Mutations in a minibinder designed against an archaeal phosphomevalonate dehydratase

The target is a phosphomevalonate dehydratase from an unclassified member of Candidatus Bathyarchaeota, and the sequence used may represent a single domain of it.

Target sequence: MRFTAKVIQGWEGRIEGEVLVTRMKISFFGDIDQRTGEVVGSDLDIKGETIEGKIFVFSEGRGSTVGSNVLYGLAKKGVSPRLMATERAELITISGAIYGEIPMVSNLPQEAFHFLKTGDWARADIRDGIAYLEA

The site includes the target's helical residues Leu91, Ile94, Ser95, Ile98 and Tyr99, a largely nonpolar group. Lys6, Ile8, Arg88, Glu90 and Asn107 come from strands and loops, while another helical stretch contributes Asn69, Tyr72 and Lys76. The binder has 86 residues and meets this surface with three helices.

Starting design: MAEELVREYRELYARSEELERRMDETGSDDEEEYDRLVDELIRVILTILEIFVRMLRAGLLDDLPEDAPEQNRQIATEEYEMRLNQ

Backbone model:
Amino acid sequence: MRFTAKVIQGWEGRIEGEVLVTRMKISFFGDIDQRTGEVVGSDLDIKGETIEGKIFVFSEGRGSTVGSNVLYGLAKKGVSPRLMATERAELITISGAIYGEIPMVSNLPQEAFHFLKTGDWARADIRDGIAYLEA
Amino acid sequence: MAEELVREYRELYARSEELERRMDETGSDDEEEYDRLVDELIRVILTILEIFVRMLRAGLLDDLPEDAPEQNRQIATEEYEMRLNQ
Repeated sequence: MRFTAKVIQGWEGRIEGEVLVTRMKISFFGDIDQRTGEVVGSDLDIKGETIEGKIFVFSEGRGSTVGSNVLYGLAKKGVSPRLMATERAELITISGAIYGEIPMVSNLPQEAFHFLKTGDWARADIRDGIAYLEA
Repeated sequence: MAEELVREYRELYARSEELERRMDETGSDDEEEYDRLVDELIRVILTILEIFVRMLRAGLLDDLPEDAPEQNRQIATEEYEMRLNQ
């Protein structure tokens, strides 16, 4: 199954990895352990997973703009996602992706959230400002 | 000097909030307009970082707005230090 997405941050090429997916919104300040990348938000269906090295699929960022700093810090510690793929782009996640140089795509259709499962292996091919996400 | 940079920051931050509102209003109805708004938001974010780097170089970081995100100060400091070490 292949989905088209908009490139927010990233370079032409291919990114592969294990999917971590939620339909929920993520507050990077609060839901994610700033030192480890572990999901600690008590209401999240992915609690206990790590975002480190994943193709992290979620709805959108929320909460404090400090969340951009959390993303930046995760990138500097080497525990950030390999790729962030979202339904909607917003200031917190965009800023964190740009500052932390974390590849990010967005505008995923709702069908992607029905198809992708945590633990799937996926790839993103980025060409001409467009990302093609396959699992 | 600091006053001008702070004013520029506040104008850009207000612009980023307007762009987010317009992105929400556009939704899925006009994919081209949404993409254009996202592209402009990216440029605004990059310009805000440049302002913080300029303030750091001028010794003006103590004049940063109270509402400025802490990560922008950290990023600007790191960028400045990288350029000094080139």

All structures and binding outcomes described here come from computational prediction, not from measurement. Each candidate is made from the best design so far and compared with it.

The first candidate carries L41Q in the binder's second helix, where Leu41 packs against the target's Leu91 and Ile94. Predicted binding is weaker, and no reliable bound arrangement emerges. A polar amide is probably a poor partner for these two aliphatic side chains, and Leu41 is kept.

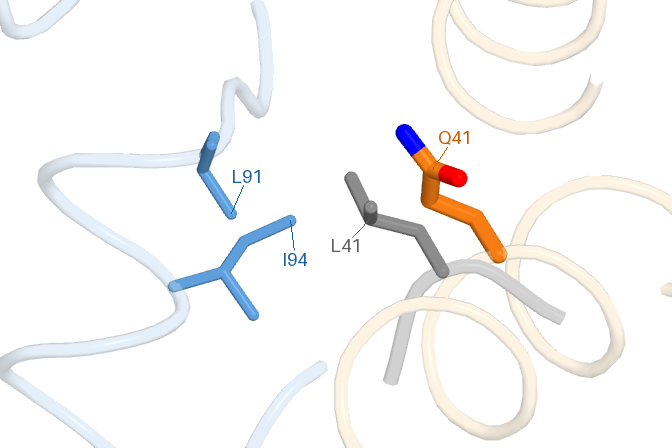
The L41Q mutation beside the target's Leu91 and Ile94, with the old side chain in gray, the new one in orange and target residues in blue. Dashes in these pictures mark polar contacts in a single prediction; some don't hold up in repeat predictions, and the text doesn't count them.

E20H alters the binder's first helix. Glu20 rests on the target's Leu91 and hydrogen-bonds to its backbone, but also lies near the like-charged Glu90. The modelled interface is about as good as before. His20 still touches Leu91, while the hydrogen bond, the charge repulsion and the salt bridge from binder Asp24 to target Arg88 all disappear. Losses and relief may roughly cancel, and the mutation is not adopted.

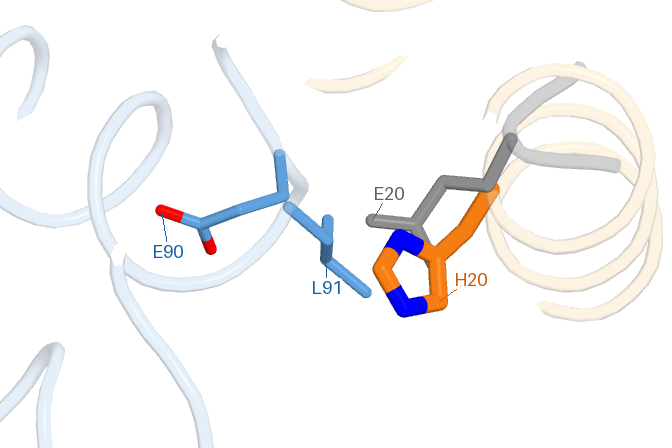
The E20H mutation with the target's Glu90 and Leu91.

G27Y, V38D and L46W are introduced together. The binder's loop residue Gly27 grazes the target's Arg88, while second-helix Val38 and Leu46 lie against Lys6 and Ile98, respectively. The combination is predicted to diminish binding, and the binder cannot be placed with confidence. Added bulk or the new charge could be responsible, but the effects cannot be separated. The starting design stands.

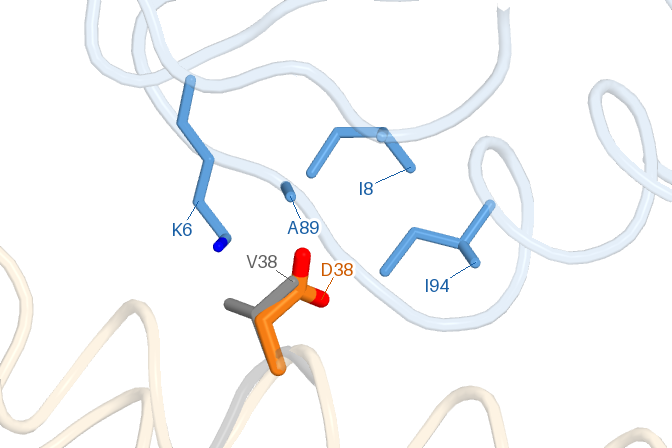
The V38D mutation, with the variant laid onto the earlier design's pose, and the target's Lys6, Ile8, Ala89 and Ile94.

Another candidate combines I45A, E78K and E79K. In the binder's second helix, Ile45 presses on the target's Leu91, Ile94, Ser95 and Tyr99. In the third, Glu78 contacts the target's Tyr72 and forms a salt bridge with Lys76, while Glu79 has no consistent partner. Predicted binding is much stronger, and this becomes the best design so far. Ala45 only brushes the target, Lys78 keeps the Tyr72 contact without the salt bridge, and Lys79 makes no steady contact. Binder Tyr13 now reaches target Leu91, Asp35 pairs with target Lys6, and Glu20 packs against target Glu90 without the earlier close approach of charges. A smaller residue at 45 may let the helices seat better, although no single mutation can be credited.

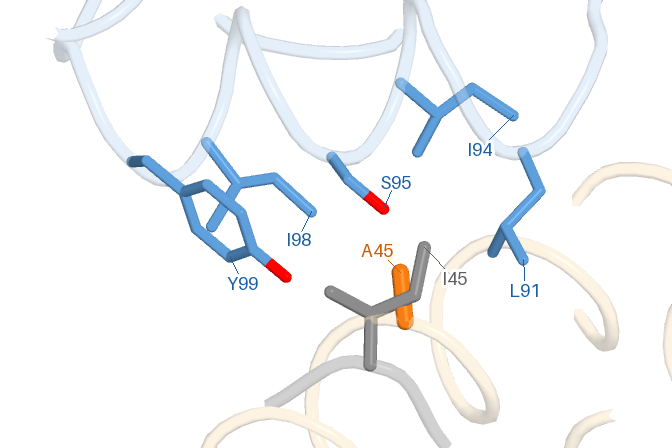
The I45A mutation with the target's Leu91, Ile94, Ser95, Ile98 and Tyr99.

E20L replaces a binder glutamate that now lies against the target's Glu90 and hydrogen-bonds with both Arg88 and the backbone of Leu91. The modelled interface deteriorates sharply. Leu20 retains only the Glu90 contact, the binder shifts, and its Leu41 leaves the target's Leu91. Since histidine was tolerated earlier, the likely problem is a wholly nonpolar side chain beside charged and backbone groups, rather than the loss of one particular bond. Glu20 stays.

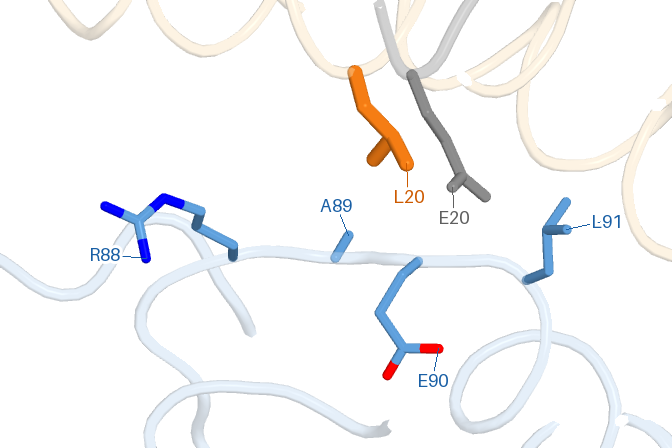
The E20L mutation with the target's Arg88, Ala89, Glu90 and Leu91.

In L41M, the binder leucine being exchanged contacts the target's Glu90, Leu91 and Ile94. This mutation is predicted to diminish binding and is set aside. Met41 keeps the two aliphatic partners but loses Glu90. Hydrophobicity alone seems insufficient here, and branched leucine may fill the space better than a linear, flexible chain.

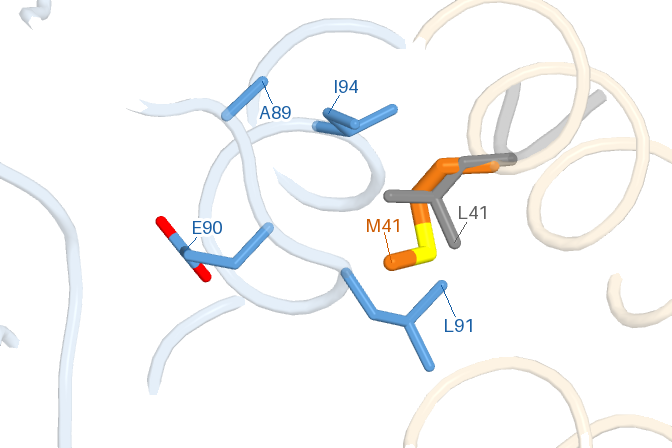
The L41M mutation with the target's Ala89, Glu90, Leu91 and Ile94.

D39G, I42V and L46I all fall in the binder's second helix. Asp39 forms a salt bridge with the target's Lys6, Ile42 contacts Ile8 and Ile94, and Leu46 contacts Ile98. Predicted binding is essentially unchanged. Gly39 and Ile46 have no steady partners, but Val42 takes up the target's Ile98 and binder Glu20 gains a salt bridge to Arg88. These new contacts may offset the lost ones, and none of the mutations is carried forward.

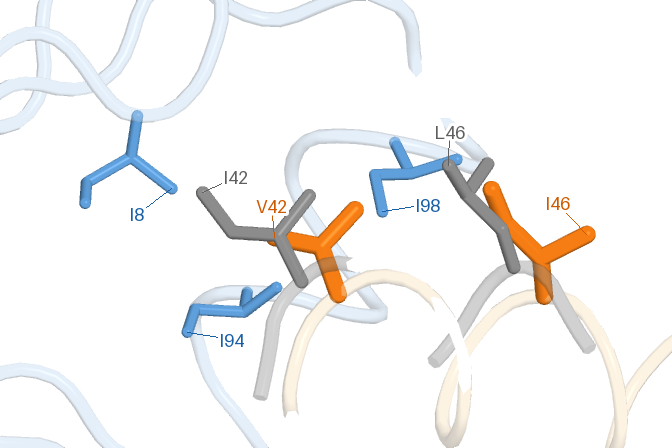
The I42V and L46I mutations with the target's Ile8, Ile94 and Ile98.

A45H changes the binder alanine that lightly touches the target's Leu91, Ile94, Ser95 and Ile98. Predicted binding is far weaker, with no dependable placement of the binder. A bulky, polar ring probably cannot fit where the two helices approach so closely, and Ala45 is retained.

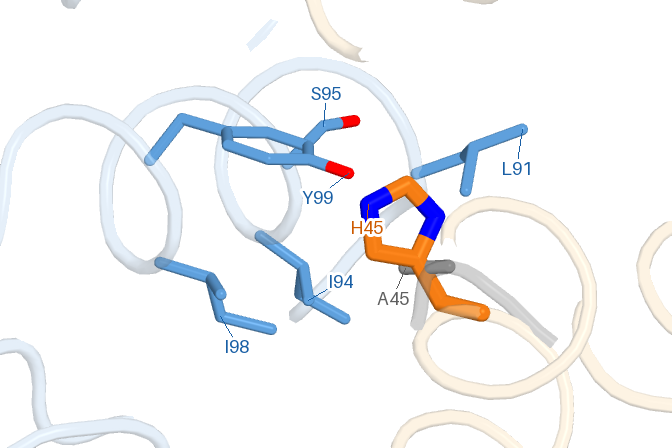
The A45H mutation with the target's Leu91, Ile94, Ser95, Ile98 and Tyr99.

D39Y acts on the binder aspartate that pairs with the target's Lys6. The quality of the modelled interface holds roughly steady. Tyr39 finds no lasting partner, and the binder moves so that its Tyr34 meets Lys6 and its Glu20 pairs with the target's Arg88. As with D39G, this salt bridge appears dispensable, perhaps because binder Asp35 offers another acid nearby. The best design so far is unchanged.

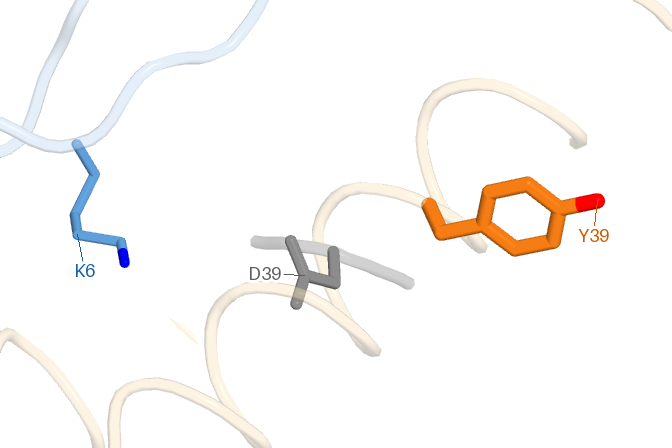
The D39Y mutation with the target's Lys6.

I42A shortens the binder side chain lying against the target's Ile8 and Ile94. The mutation is predicted to diminish binding greatly. Ala42 only skims Ile94 and Ile98, and the binder shifts, bringing its Val38 onto the target's Ile8. Unlike position 45, this position seems to need enough bulk to reach the target's isoleucines, so Ile42 remains.

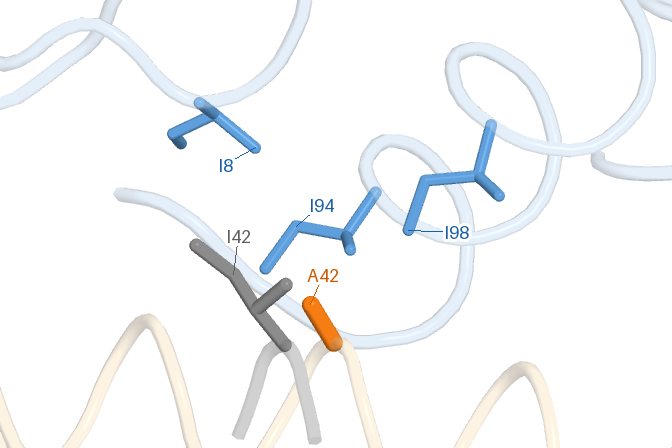
The I42A mutation with the target's Ile8, Ile94 and Ile98.

The next candidate brings together A45V, L49Y and N72L. The binder's Ala45 makes light contact around the target's Ser95, Leu49 packs on Tyr99, and third-helix Asn72 just reaches Asn69 and Tyr99. The modelled interface deteriorates, and the set is dropped. All three new residues contact the target's Tyr99, and Val45 also meets Ser95 and Ile98. However, binder Ile42 loses target Ile94, and Leu46 loses Ile98. Extra bulk around Tyr99 may lever the second helix away, though the individual contributions are unknown.

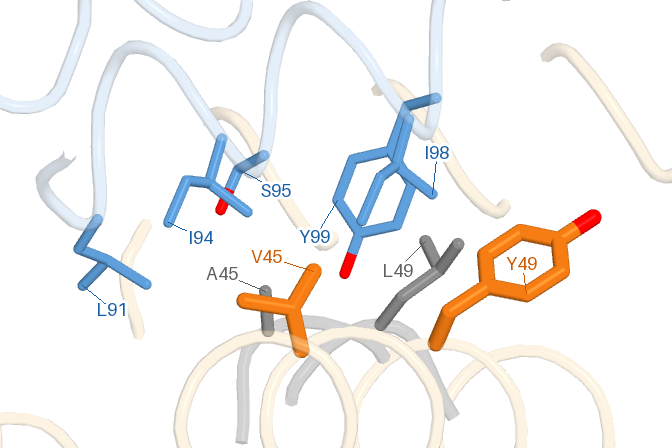
The A45V and L49Y mutations with the target's Leu91, Ile94, Ser95, Ile98 and Tyr99.

L41R returns to the binder leucine seated against the target's Glu90, Leu91 and Ile94. Predicted binding is much weaker, and no convincing complex forms. Although Glu90 offers an opposite charge, placing arginine against the two aliphatic residues probably costs more than any pairing could repay. Leucine is again kept.

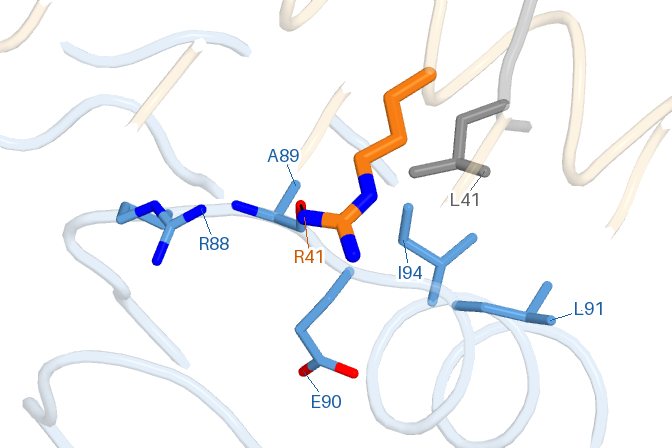
The L41R mutation with the target's Arg88, Ala89, Glu90, Leu91 and Ile94.

With I42E, an acid replaces the binder isoleucine that touches the target's Ile8 and Ile94. This is predicted to diminish binding, though less than I42A, and it is not retained. Glu42 contacts Ile98 instead of the original pair. Its methylene groups may supply some packing that alanine cannot, while its charge is poorly suited to the nonpolar surroundings.

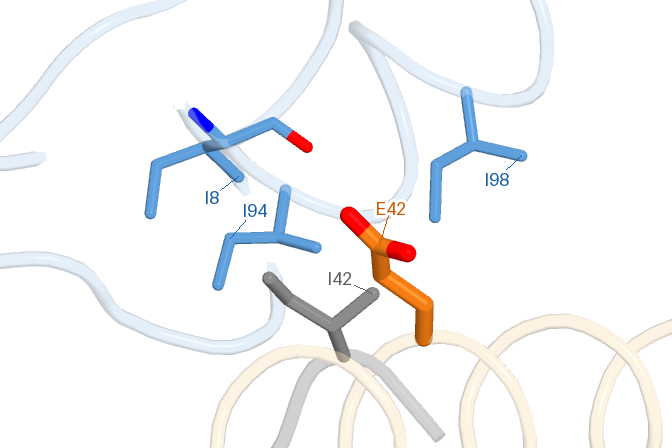
The I42E mutation with the target's Ile8, Ile94 and Ile98.

D24G, D35Y and N72H place one mutation in each binder helix. Asp24 and Asp35 form salt bridges with the target's Arg88 and Lys6, respectively, and Asn72 lightly contacts Asn69 and Tyr99. Predicted binding is weaker. Gly24 has no steady contact, and His72 only grazes the target's Asn69. Tyr35 lies on Lys6 and hydrogen-bonds to the target backbone at Val7 and Gly129, but the binder shifts and its Asp39 also loses Lys6. Giving up three salt bridges at once may outweigh the new bonds, and the candidate is discarded.

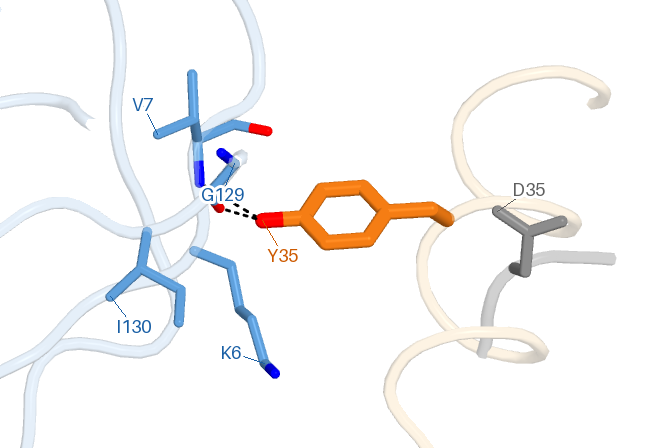
The D35Y mutation, with the old binder laid onto the new pose, and the target's Lys6, Val7, Gly129 and Ile130.

E20K reverses the charge of the binder residue that contacts the target's Glu90 and hydrogen-bonds with Arg88 and Leu91. The modelled interface deteriorates, so Glu20 is preserved. Lys20 stays against Glu90 and forms a salt bridge with the target's Glu60, but makes neither hydrogen bond. Lysine cannot accept hydrogen bonds as glutamate and histidine can, which may explain why the new ion pair does not compensate.

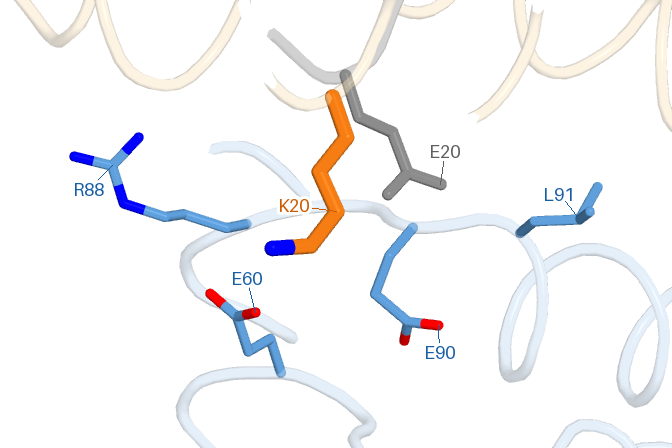
The E20K mutation with the target's Glu60, Arg88, Glu90 and Leu91.

F52M lies further along the binder's second helix, where Phe52 has only marginal contact with the target's Tyr99. The mutation is predicted to boost binding and is carried into the best design so far. Met52 touches Tyr99 just as lightly, so the contacts do not explain the gain.

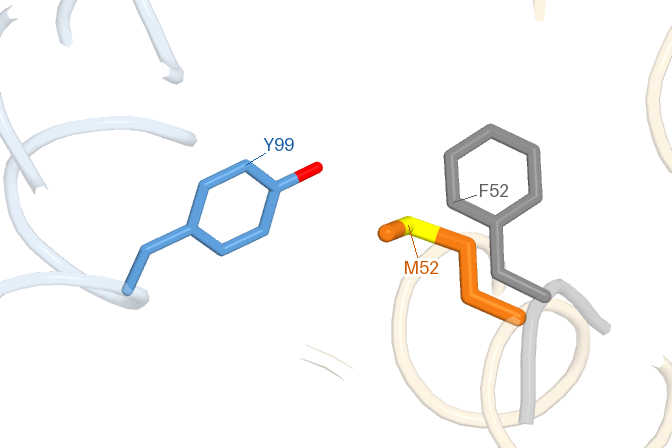
The F52M mutation with the target's Tyr99.

K78E restores the binder's original residue at a position where lysine rests against the target's Tyr72. The modelled interface improves, making this the best design so far. Glu78 keeps that packing, adds a hydrogen bond to Tyr72 and recovers the salt bridge with the target's Lys76. An acid appears to suit these neighbors better, which suggests that the earlier triple mutation owed its gain to I45A, E79K or both.

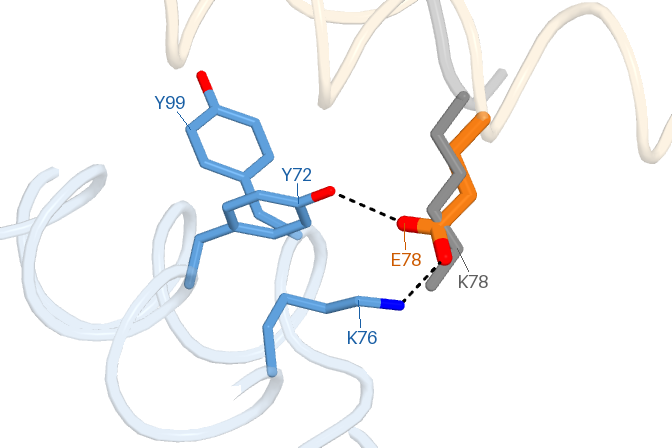
The K78E mutation with the target's Tyr72, Lys76 and Tyr99.

Y13M, D24W and D39Q are tested as a set. The binder's first-helix Tyr13 contacts the target's Thr65 and Leu91, while Asp24 and Asp39 pair with Arg88 and Lys6, respectively. Predicted binding is weaker, and the mutations are not kept. Met13 preserves both contacts, Trp24 lies against Arg88 without a salt bridge, and Gln39 has no steady partner. The binder shifts, and its Glu20 loses the hydrogen bond to target Arg88. Because other replacements at 39 were tolerated, positions 13 and 24 are the likelier causes, but neither is isolated.

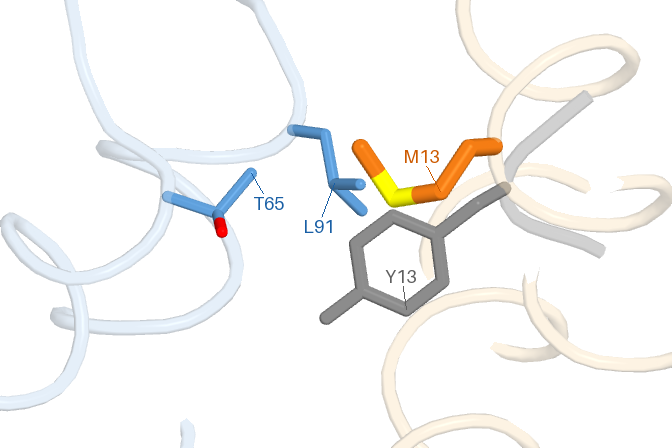
The Y13M mutation with the target's Thr65 and Leu91.

The best design overall differs from the start by I45A, F52M and E79K. Its predicted binding is much stronger than that of the starting design, and its interface is modelled with confidence. In this complex, binder Lys79 packs on the target's Tyr99, hydrogen-bonds to its backbone and forms a salt bridge with Glu101.

Final design: MAEELVREYRELYARSEELERRMDETGSDDEEEYDRLVDELIRVALTILEIMVRMLRAGLLDDLPEDAPEQNRQIATEKYEMRLNQ

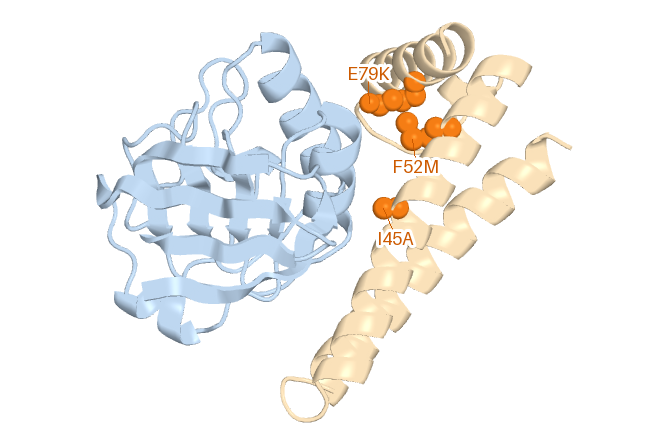
The whole final complex, with the target in pale blue, the binder in pale orange and the side chains that differ from the start as orange spheres.

For this target, the predictions favor a closely fitted nonpolar second helix. Binder position 41 prefers leucine against the target's Leu91 and Ile94, and position 42 needs a substantial aliphatic residue, with isoleucine reaching Ile8 and Ile94. Position 45 appears best kept small, as alanine. Leucines at binder positions 46 and 49 cover the target's Ile98 and Tyr99, and methionine is preferred to phenylalanine at 52.

Around this core, the predictions favor binder Glu20 beside the target's Arg88 to Leu91 segment and Glu78 facing Tyr72 and Lys76. Binder Asp24, Asp35 and Lys79 complement the target's Arg88, Lys6 and Glu101, respectively, although their separate contributions are untested, and position 39 is comparatively permissive. The choices to avoid are polar or charged residues at binder position 41, alanine or an acid at 42, a bulky residue at 45, leucine or lysine at 20, and lysine at 78.